The target is a DUF503 domain-containing protein from Lactobacillales: MILLGLEITFTFASDSLKDKRRILQSMMKKVSAKYGVSVAETGDQDVINQAILGMGIVSNSYGFAEKMLNQAVDFCEANYPIEVIQQDWYE

The starting binder is a nanobody: QLQLVESGGGLVQAGGSMRLSCAASGFSDNYIMGWHRQAPGKQRELVAKIFLKVTYYDDSVKGRFTISRDNTKNTVYLQMNSLKVEDTAVYYCAALGANDRADKDYWGQGTQVTVSS

The two are predicted to dock like this:
Amino acid sequence: MILLGLEITFTFASDSLKDKRRILQSMMKKVSAKYGVSVAETGDQDVINQAILGMGIVSNSYGFAEKMLNQAVDFCEANYPIEVIQQDWYE
Amino acid sequence: QLQLVESGGGLVQAGGSMRLSCAASGFSDNYIMGWHRQAPGKQRELVAKIFLKVTYYDDSVKGRFTISRDNTKNTVYLQMNSLKVEDTAVYYCAALGANDRADKDYWGQGTQVTVSS
């Protein structure tokens, strides 16, 4: 059994926690639905212009798990007004 | 029927300014709106995107271009200042981020921007 996790830290030009929450809710919903990952905000909940999003997947293939998590990050960067500044992998 | 229609392109001298408009009637504020561009022989690349009031810019245009959205007019704008010859491209408006499928993304037909030196 492969259990693979990825935390991404990203910034965005927001001036309200309300807008941050709407961005995160949209991202988490789409990422979970599209890539079959478990996803949650894992840090910086009270920081206006930065967030930490944790994602996890269970698989019988490390390559598949890694591919799905990388694709989830790529989707977020391609579609949302964010900049990923750090990625931390958990095995 | 949801459509995106760009306007405002044309010819401009280097150092000049131009504003592009995208008529986006029917697109709620849950859509991520953006501008992309494609120069001849190159792949389409991101220029800017906006979700709610949060904006993002490609490094090549940061500080020179401004994306904005007027929900009362259902219009997305791209204000382009300090234009360079390398900004010459067809500019496309996009509405991205359908909940579960990439094929629900919407694209306009594009507007030509030509920057002469």

The site spans a helical stretch of the target from Asp19 to Lys34, a loop at Phe12 to Ser14, and a segment from Phe75 to Glu83 that runs from helix through loop into strand. Residues are numbered sequentially along each chain, not by an antibody scheme. Every structure and binding change here is computed rather than measured.

Problem: The binder's Asp29, in CDR1, forms a salt bridge with target Arg22. What does reversing its charge, Asp29 to Lys, do?

Solution: Predicted affinity is about the same, and the starting sequence remains the working design. Lys29 finds no steady partner and some packing by binder Ile32 and Phe51 lapses, so the salt bridge seems dispensable.

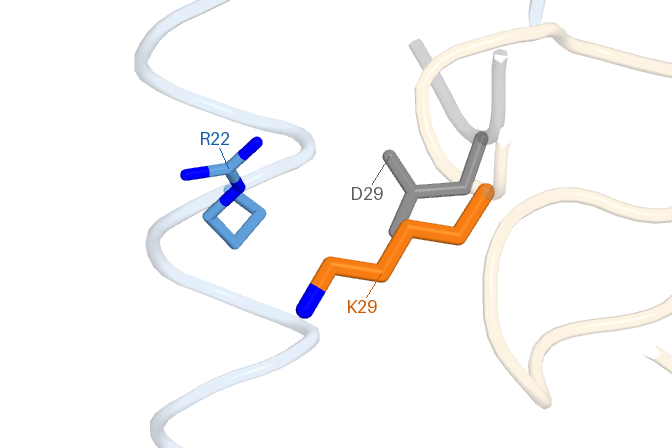
Asp29 to Lys beside target Arg22, with the old side chain gray, the new one orange and target residues blue. Only one of the repeated predictions is pictured each time, with dashes for its possible hydrogen bonds; only those that persist from model to model count as bonds in the text.

Problem: Leu52 in CDR2 rests against target Asp19 and Arg22. How does Leu52 to Lys fare?

Solution: It is far inferior by the score. The model cannot place this binder reliably; perhaps repulsion from Arg22 and lost hydrophobic packing outweigh any attraction to Asp19.

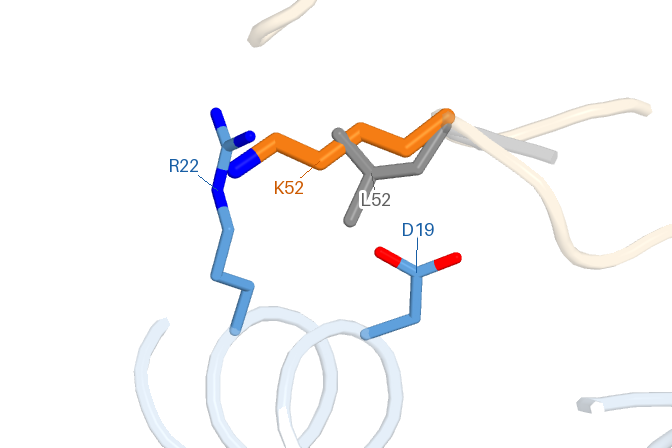
Leu52 to Lys, laid onto the earlier pose, with target Asp19 and Arg22.

Problem: Asp105 in CDR3 has no steady contact with the target. What comes of Asp105 to Tyr?

Solution: Predicted affinity is much higher, and this becomes the working design. Tyr105 lies against target Asn79 and hydrogen-bonds to it. The backbones of binder Asn99 and Asp100 gain hydrogen bonds to target Lys29 and Lys30, and binder Arg101 meets target Ala33, though Phe51 in CDR2 loses some packing. The ring's longer reach probably helps anchor CDR3.

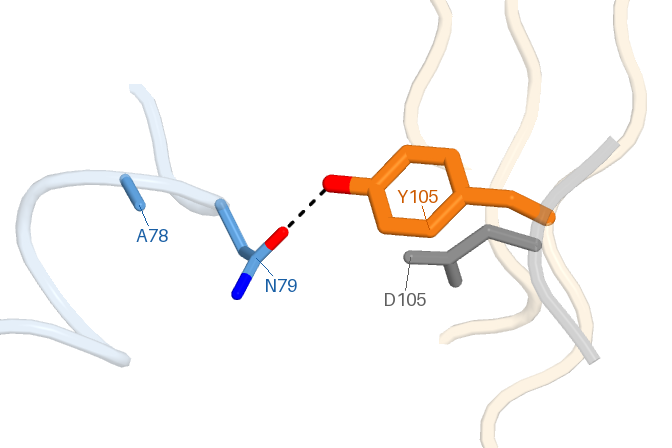
Asp105 to Tyr with target Ala78 and Asn79.

Problem: Gly97 in CDR3 hydrogen-bonds through its backbone to target Lys30. Does Gly97 to Asp matter?

Solution: The score is essentially level, so glycine stays. The backbone bond survives, as it needs no particular side chain, while binder Asp100 loses a salt bridge to Lys30.

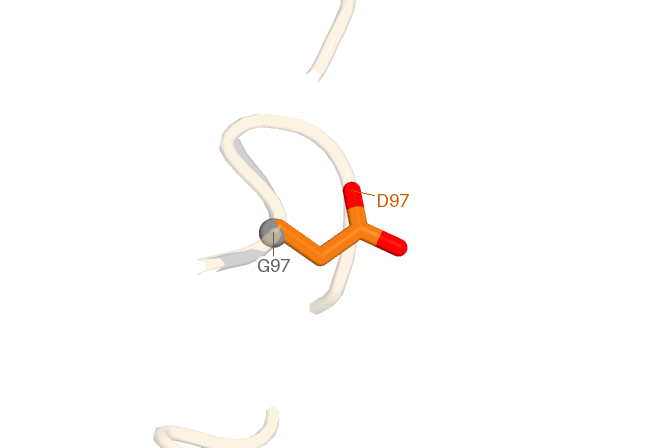
Gly97 to Asp, with no target residue near enough to draw.

Problem: In CDR1, Asp29 pairs with target Arg22, and Ile32 sits against target Asn79 and Tyr80. What happens with Asp29 to Ser plus Ile32 to Phe?

Solution: The pair is predicted to impair binding severely, leaving no dependable model of the complex. Since position 29 tolerates lysine, crowding by phenylalanine is the likelier cause, but neither mutation is tested alone.

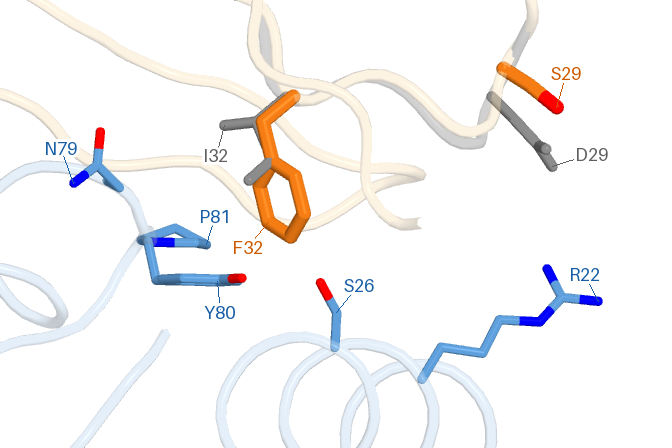
Ile32 to Phe and Asp29 to Ser with target Arg22, Asn79 and Tyr80.

Problem: Lys49 in CDR2 hydrogen-bonds to the target backbone at Glu77, Ala78 and Tyr80, and leans on Tyr80 and Pro81. Binder Thr55 grazes target Ala13 and Pro81. What about Lys49 to His with Thr55 to Val?

Solution: This design is inferior by the score. His49 lies along Ala78 to Pro81 but bonds only to Ala78, and Val55 remains peripheral. New contacts from binder Tyr56 and Lys62 to target Glu83 may not repay the lost bonds, though the mutations' effects cannot be separated.

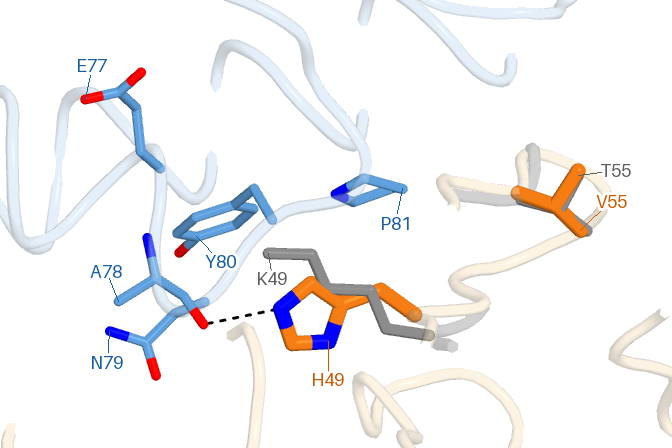
Lys49 to His and Thr55 to Val with target Glu77 through Pro81.

Problem: In CDR2, Phe51 touches target Ile23 and Pro81, while Leu52 covers target Asp19 and Arg22. How do Phe51 to Tyr and Leu52 to Glu compare?

Solution: Predicted affinity is far lower, and no convincing arrangement emerges. Both mutations add polarity where hydrophobic packing may be needed.

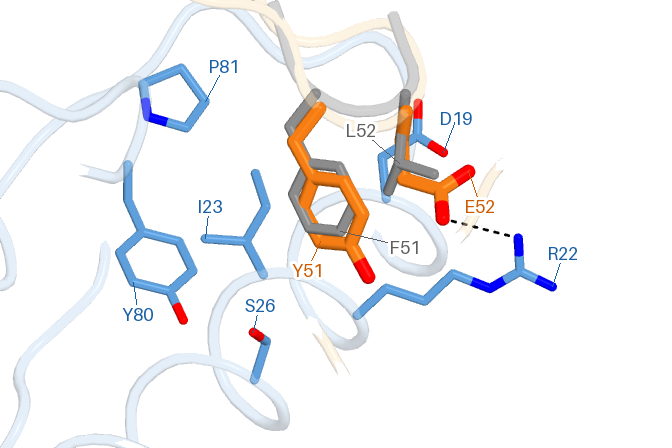
Phe51 to Tyr and Leu52 to Glu with target Asp19, Arg22, Ile23 and Pro81.

Problem: The backbone of Ala98 in CDR3 hydrogen-bonds to target Ser26. What follows from Ala98 to Leu?

Solution: It is predicted to impair binding greatly. Leu98 keeps the bond and adds packing against target Ser26 and Tyr80, but binder residues 99 to 101 lose interactions with target Lys29, Lys30 and Ala33. The extra bulk plausibly displaces the loop.

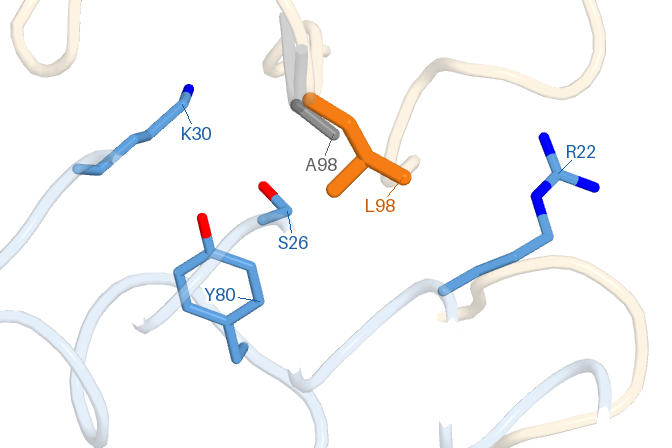
Ala98 to Leu with target Arg22, Ser26, Lys30 and Tyr80.

Problem: Arg101 in CDR3 rests on target Ala33. What does Arg101 to Ser change?

Solution: Very little by the score, and the working design keeps arginine. Ser101 only brushes the helix, binder Asp103 loses a salt bridge to target Lys30, and binder Lys49 gains contact with target Asn79. The long, charged side chain appears unnecessary.

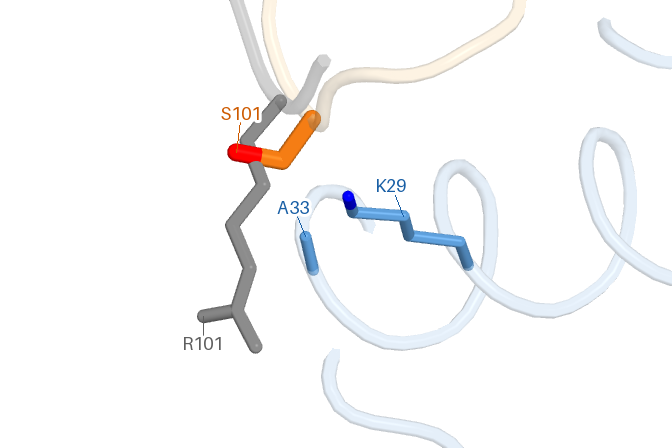
Arg101 to Ser with target Lys29 and Ala33.

Problem: Binder Lys49 both packs against the target and bonds to its backbone at Glu77, Ala78 and Tyr80. How does Lys49 to Ile do?

Solution: It is far inferior by the score, with its placement uncertain. Isoleucine cannot donate side-chain hydrogen bonds, which suggests that lysine's amino group matters for engaging the carbonyls at this helix end.

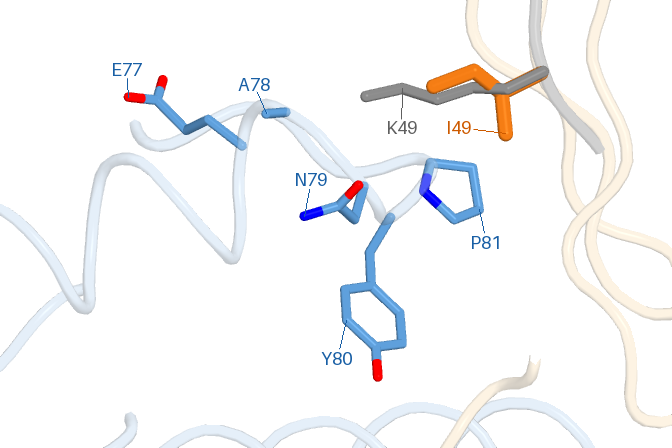
Lys49 to Ile, laid onto the earlier pose, with target Glu77 through Pro81.

Problem: Binder Phe51 contacts target Ile23 and Pro81, and its neighbor Leu52 contacts target Asp19 and Arg22. What results from Phe51 to Glu with Leu52 to Asp?

Solution: Predicted affinity is much lower, and the model settles on no clear complex. Burying carboxylates is probably costly, especially near the acidic Asp19.

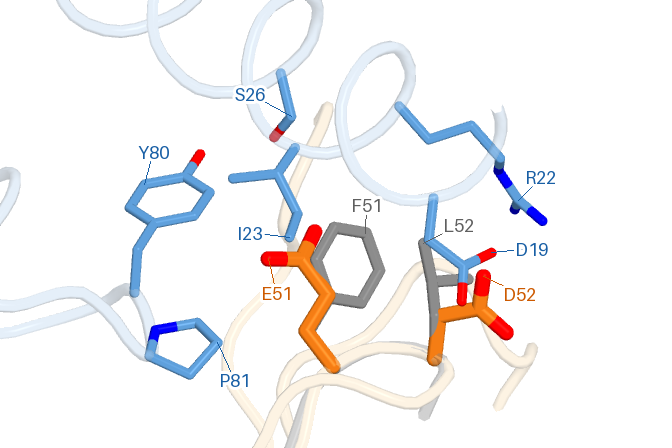
Phe51 to Glu and Leu52 to Asp, laid onto the earlier pose, with target Asp19, Arg22, Ile23 and Pro81.

Problem: Thr55 in CDR2 only skims target Ala13 and Pro81. What is the effect of Thr55 to Trp?

Solution: The mutation is predicted to impair binding. Trp55 reaches Ala13, but binder Val54 loses that same contact, so the large ring may simply unseat its neighbor.

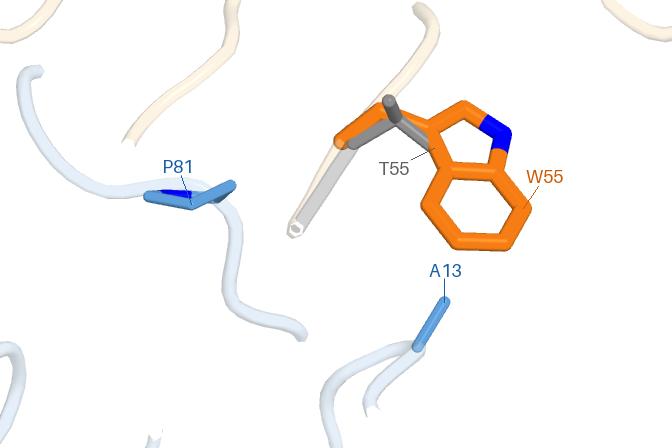
Thr55 to Trp with target Ala13 and Pro81.

Problem: Val54 in CDR2 nestles among target Phe12, Ala13, Ser14, Ile23 and Pro81, and the backbone of binder Ala98 bonds to target Ser26. What about Val54 to Leu with Ala98 to Gln?

Solution: By the score, the combination is far inferior, and it yields no trustworthy structure. Both side chains grow, so either could crowd the interface.

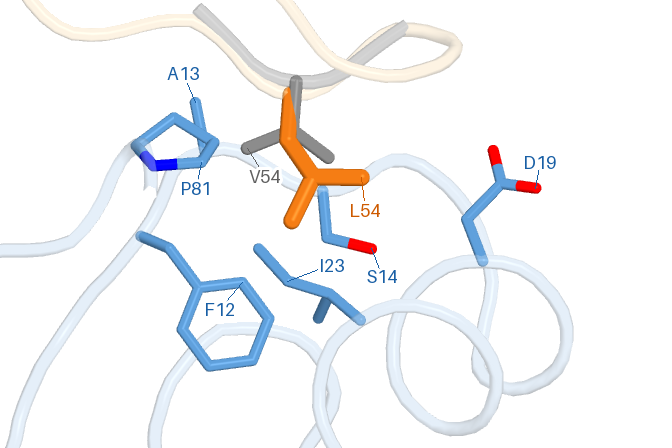
Val54 to Leu with target Phe12, Ala13, Ser14, Ile23 and Pro81.

Problem: Tyr56 in CDR2 lies on target Pro81 and Ile82. What if Tyr56 to Met accompanies Ala98 to Gln, at the binder position bonded to target Ser26?

Solution: Predicted affinity is far lower. Met56 keeps the packing and extends to target Glu83, while Gln98 hydrogen-bonds to target Ser26 and Lys30. However, binder Asn99 loses its bond to target Lys29, and binder Asp100 its salt bridge. The resemblance to Leu98 suggests a disturbed CDR3, without ruling out a cost from methionine.

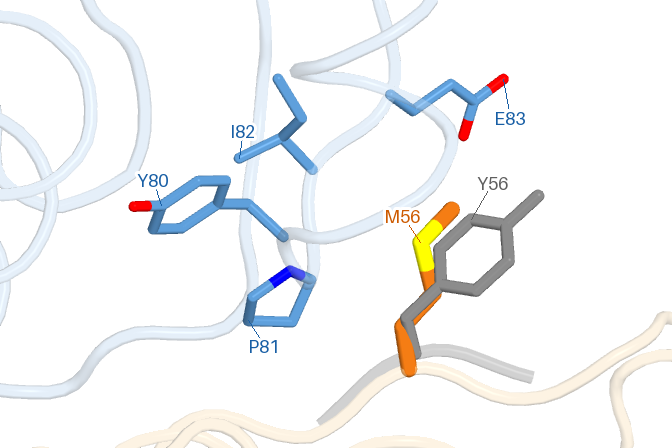
Tyr56 to Met with target Tyr80 through Glu83.

Problem: Binder Thr55 sits at the fringe of target Ala13 and Pro81, and Asn99 in CDR3 bonds through its backbone to target Lys29. How do Thr55 to Ala and Asn99 to Asp fare?

Solution: Together they are superior by the score, and both enter the working design. The contacts do not explain why: both positions interact as before, while binder Asp100 loses its salt bridge and binder Arg101 leaves target Ala33. Extra negative charge near the lysine-rich helix might help, as might a smaller residue at 55.

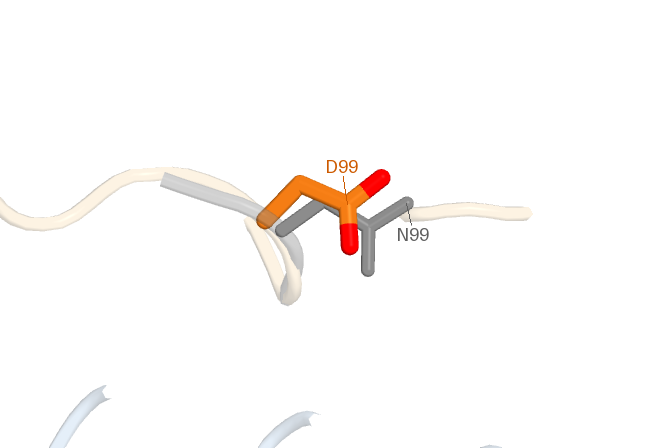
Asn99 to Asp, with no target residue near enough to draw.

Problem: Binder Val54 occupies the niche between the target's Phe12 to Ser14 loop, Ile23 and Pro81. What does Val54 to His do?

Solution: It is predicted to impair binding sharply. His54 gains hydrogen bonds to target Asp19 and the Ala13 backbone, and the CDR3 contacts just lost return, but contact with Phe12 disappears. A compact nonpolar group probably suits this niche better than a polar ring.

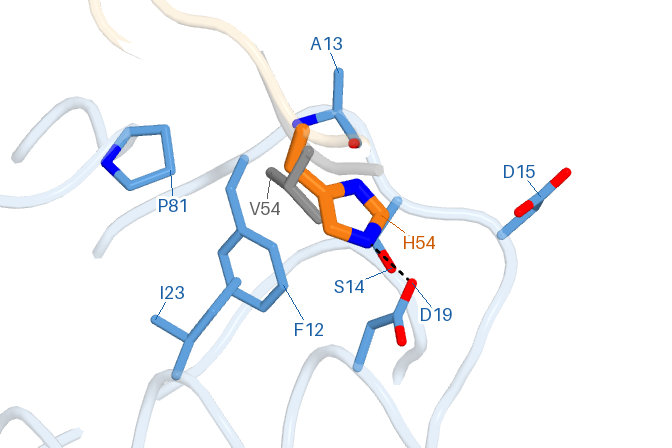
Val54 to His with target Phe12, Ala13, Asp19, Ile23 and Pro81.

Problem: Ile32 in CDR1 presses against target Asn79 and Tyr80. What happens when Ile32 to Val removes one carbon?

Solution: Predicted affinity is much lower. Val32 retains Tyr80 but misses Asn79, and binder Ala98 and Asp100 lose their backbone bonds to the target, although binder Phe51 gains target Ser26. Since the phenylalanine design also fares poorly, this position may need a close fit in size.

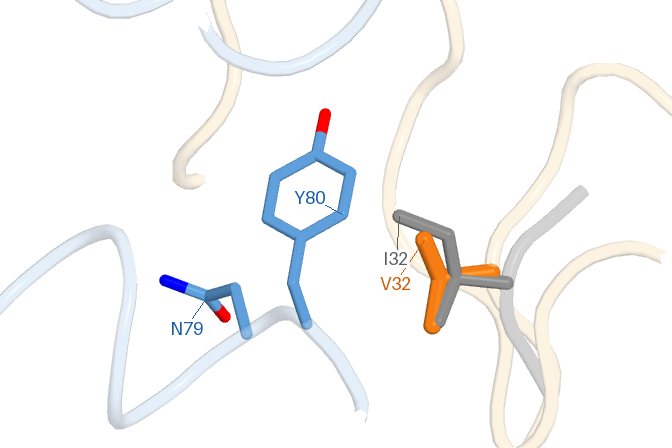
Ile32 to Val with target Asn79 and Tyr80.

Problem: In the working design, Arg101 of CDR3 now lies against target Lys29. How does Arg101 to Thr compare?

Solution: It is predicted to improve binding and is kept. Thr101 touches both Lys29 and Ala33, and binder Asp100 regains its salt bridge to target Lys30. Threonine may offer packing that serine lacks while also removing positive charge, though serine is tested in an earlier background.

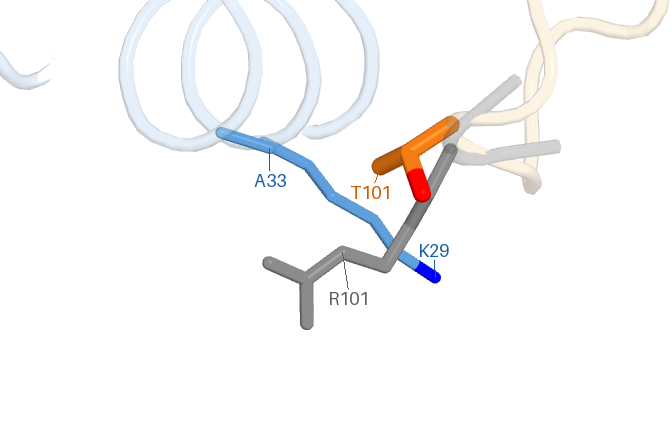
Arg101 to Thr with target Lys29 and Ala33.

The best design overall carries Thr55 to Ala, Asn99 to Asp, Arg101 to Thr and Asp105 to Tyr. It is far superior to the start by the score, and its interface is confidently predicted.

Its sequence is: QLQLVESGGGLVQAGGSMRLSCAASGFSDNYIMGWHRQAPGKQRELVAKIFLKVAYYDDSVKGRFTISRDNTKNTVYLQMNSLKVEDTAVYYCAALGADDTADKYYWGQGTQVTVSS

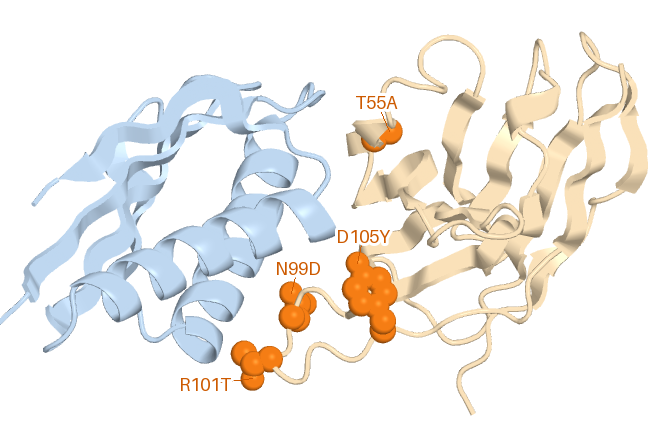
The final complex, with the target pale blue, the binder pale orange and side chains that differ from the start as orange spheres.

For this target, the predictions favor a nonpolar center on the binder: Ile32 against target Asn79 and Tyr80, Phe51 against Ile23 and Pro81, Leu52 over Asp19 and Arg22, and a compact Val54 beside Phe12. Binder Lys49 supplies hydrogen bonds to the target backbone, and binder Tyr56 covers target Pro81 and Ile82, though it is never varied alone.

In CDR3, they favor tyrosine at 105 to reach target Asn79, a small residue at 98 and threonine at 101. This acidic loop runs its backbone along the target helix, with its Asp100 and Asp103 forming salt bridges to the target's lysines.

They disfavor charge in the binder's 51 and 52 pair, added bulk at 54, 55 or 98, resizing Ile32 and replacing Lys49. Above all, they favor preserving the existing fit, since a new contact often comes at the expense of those around it.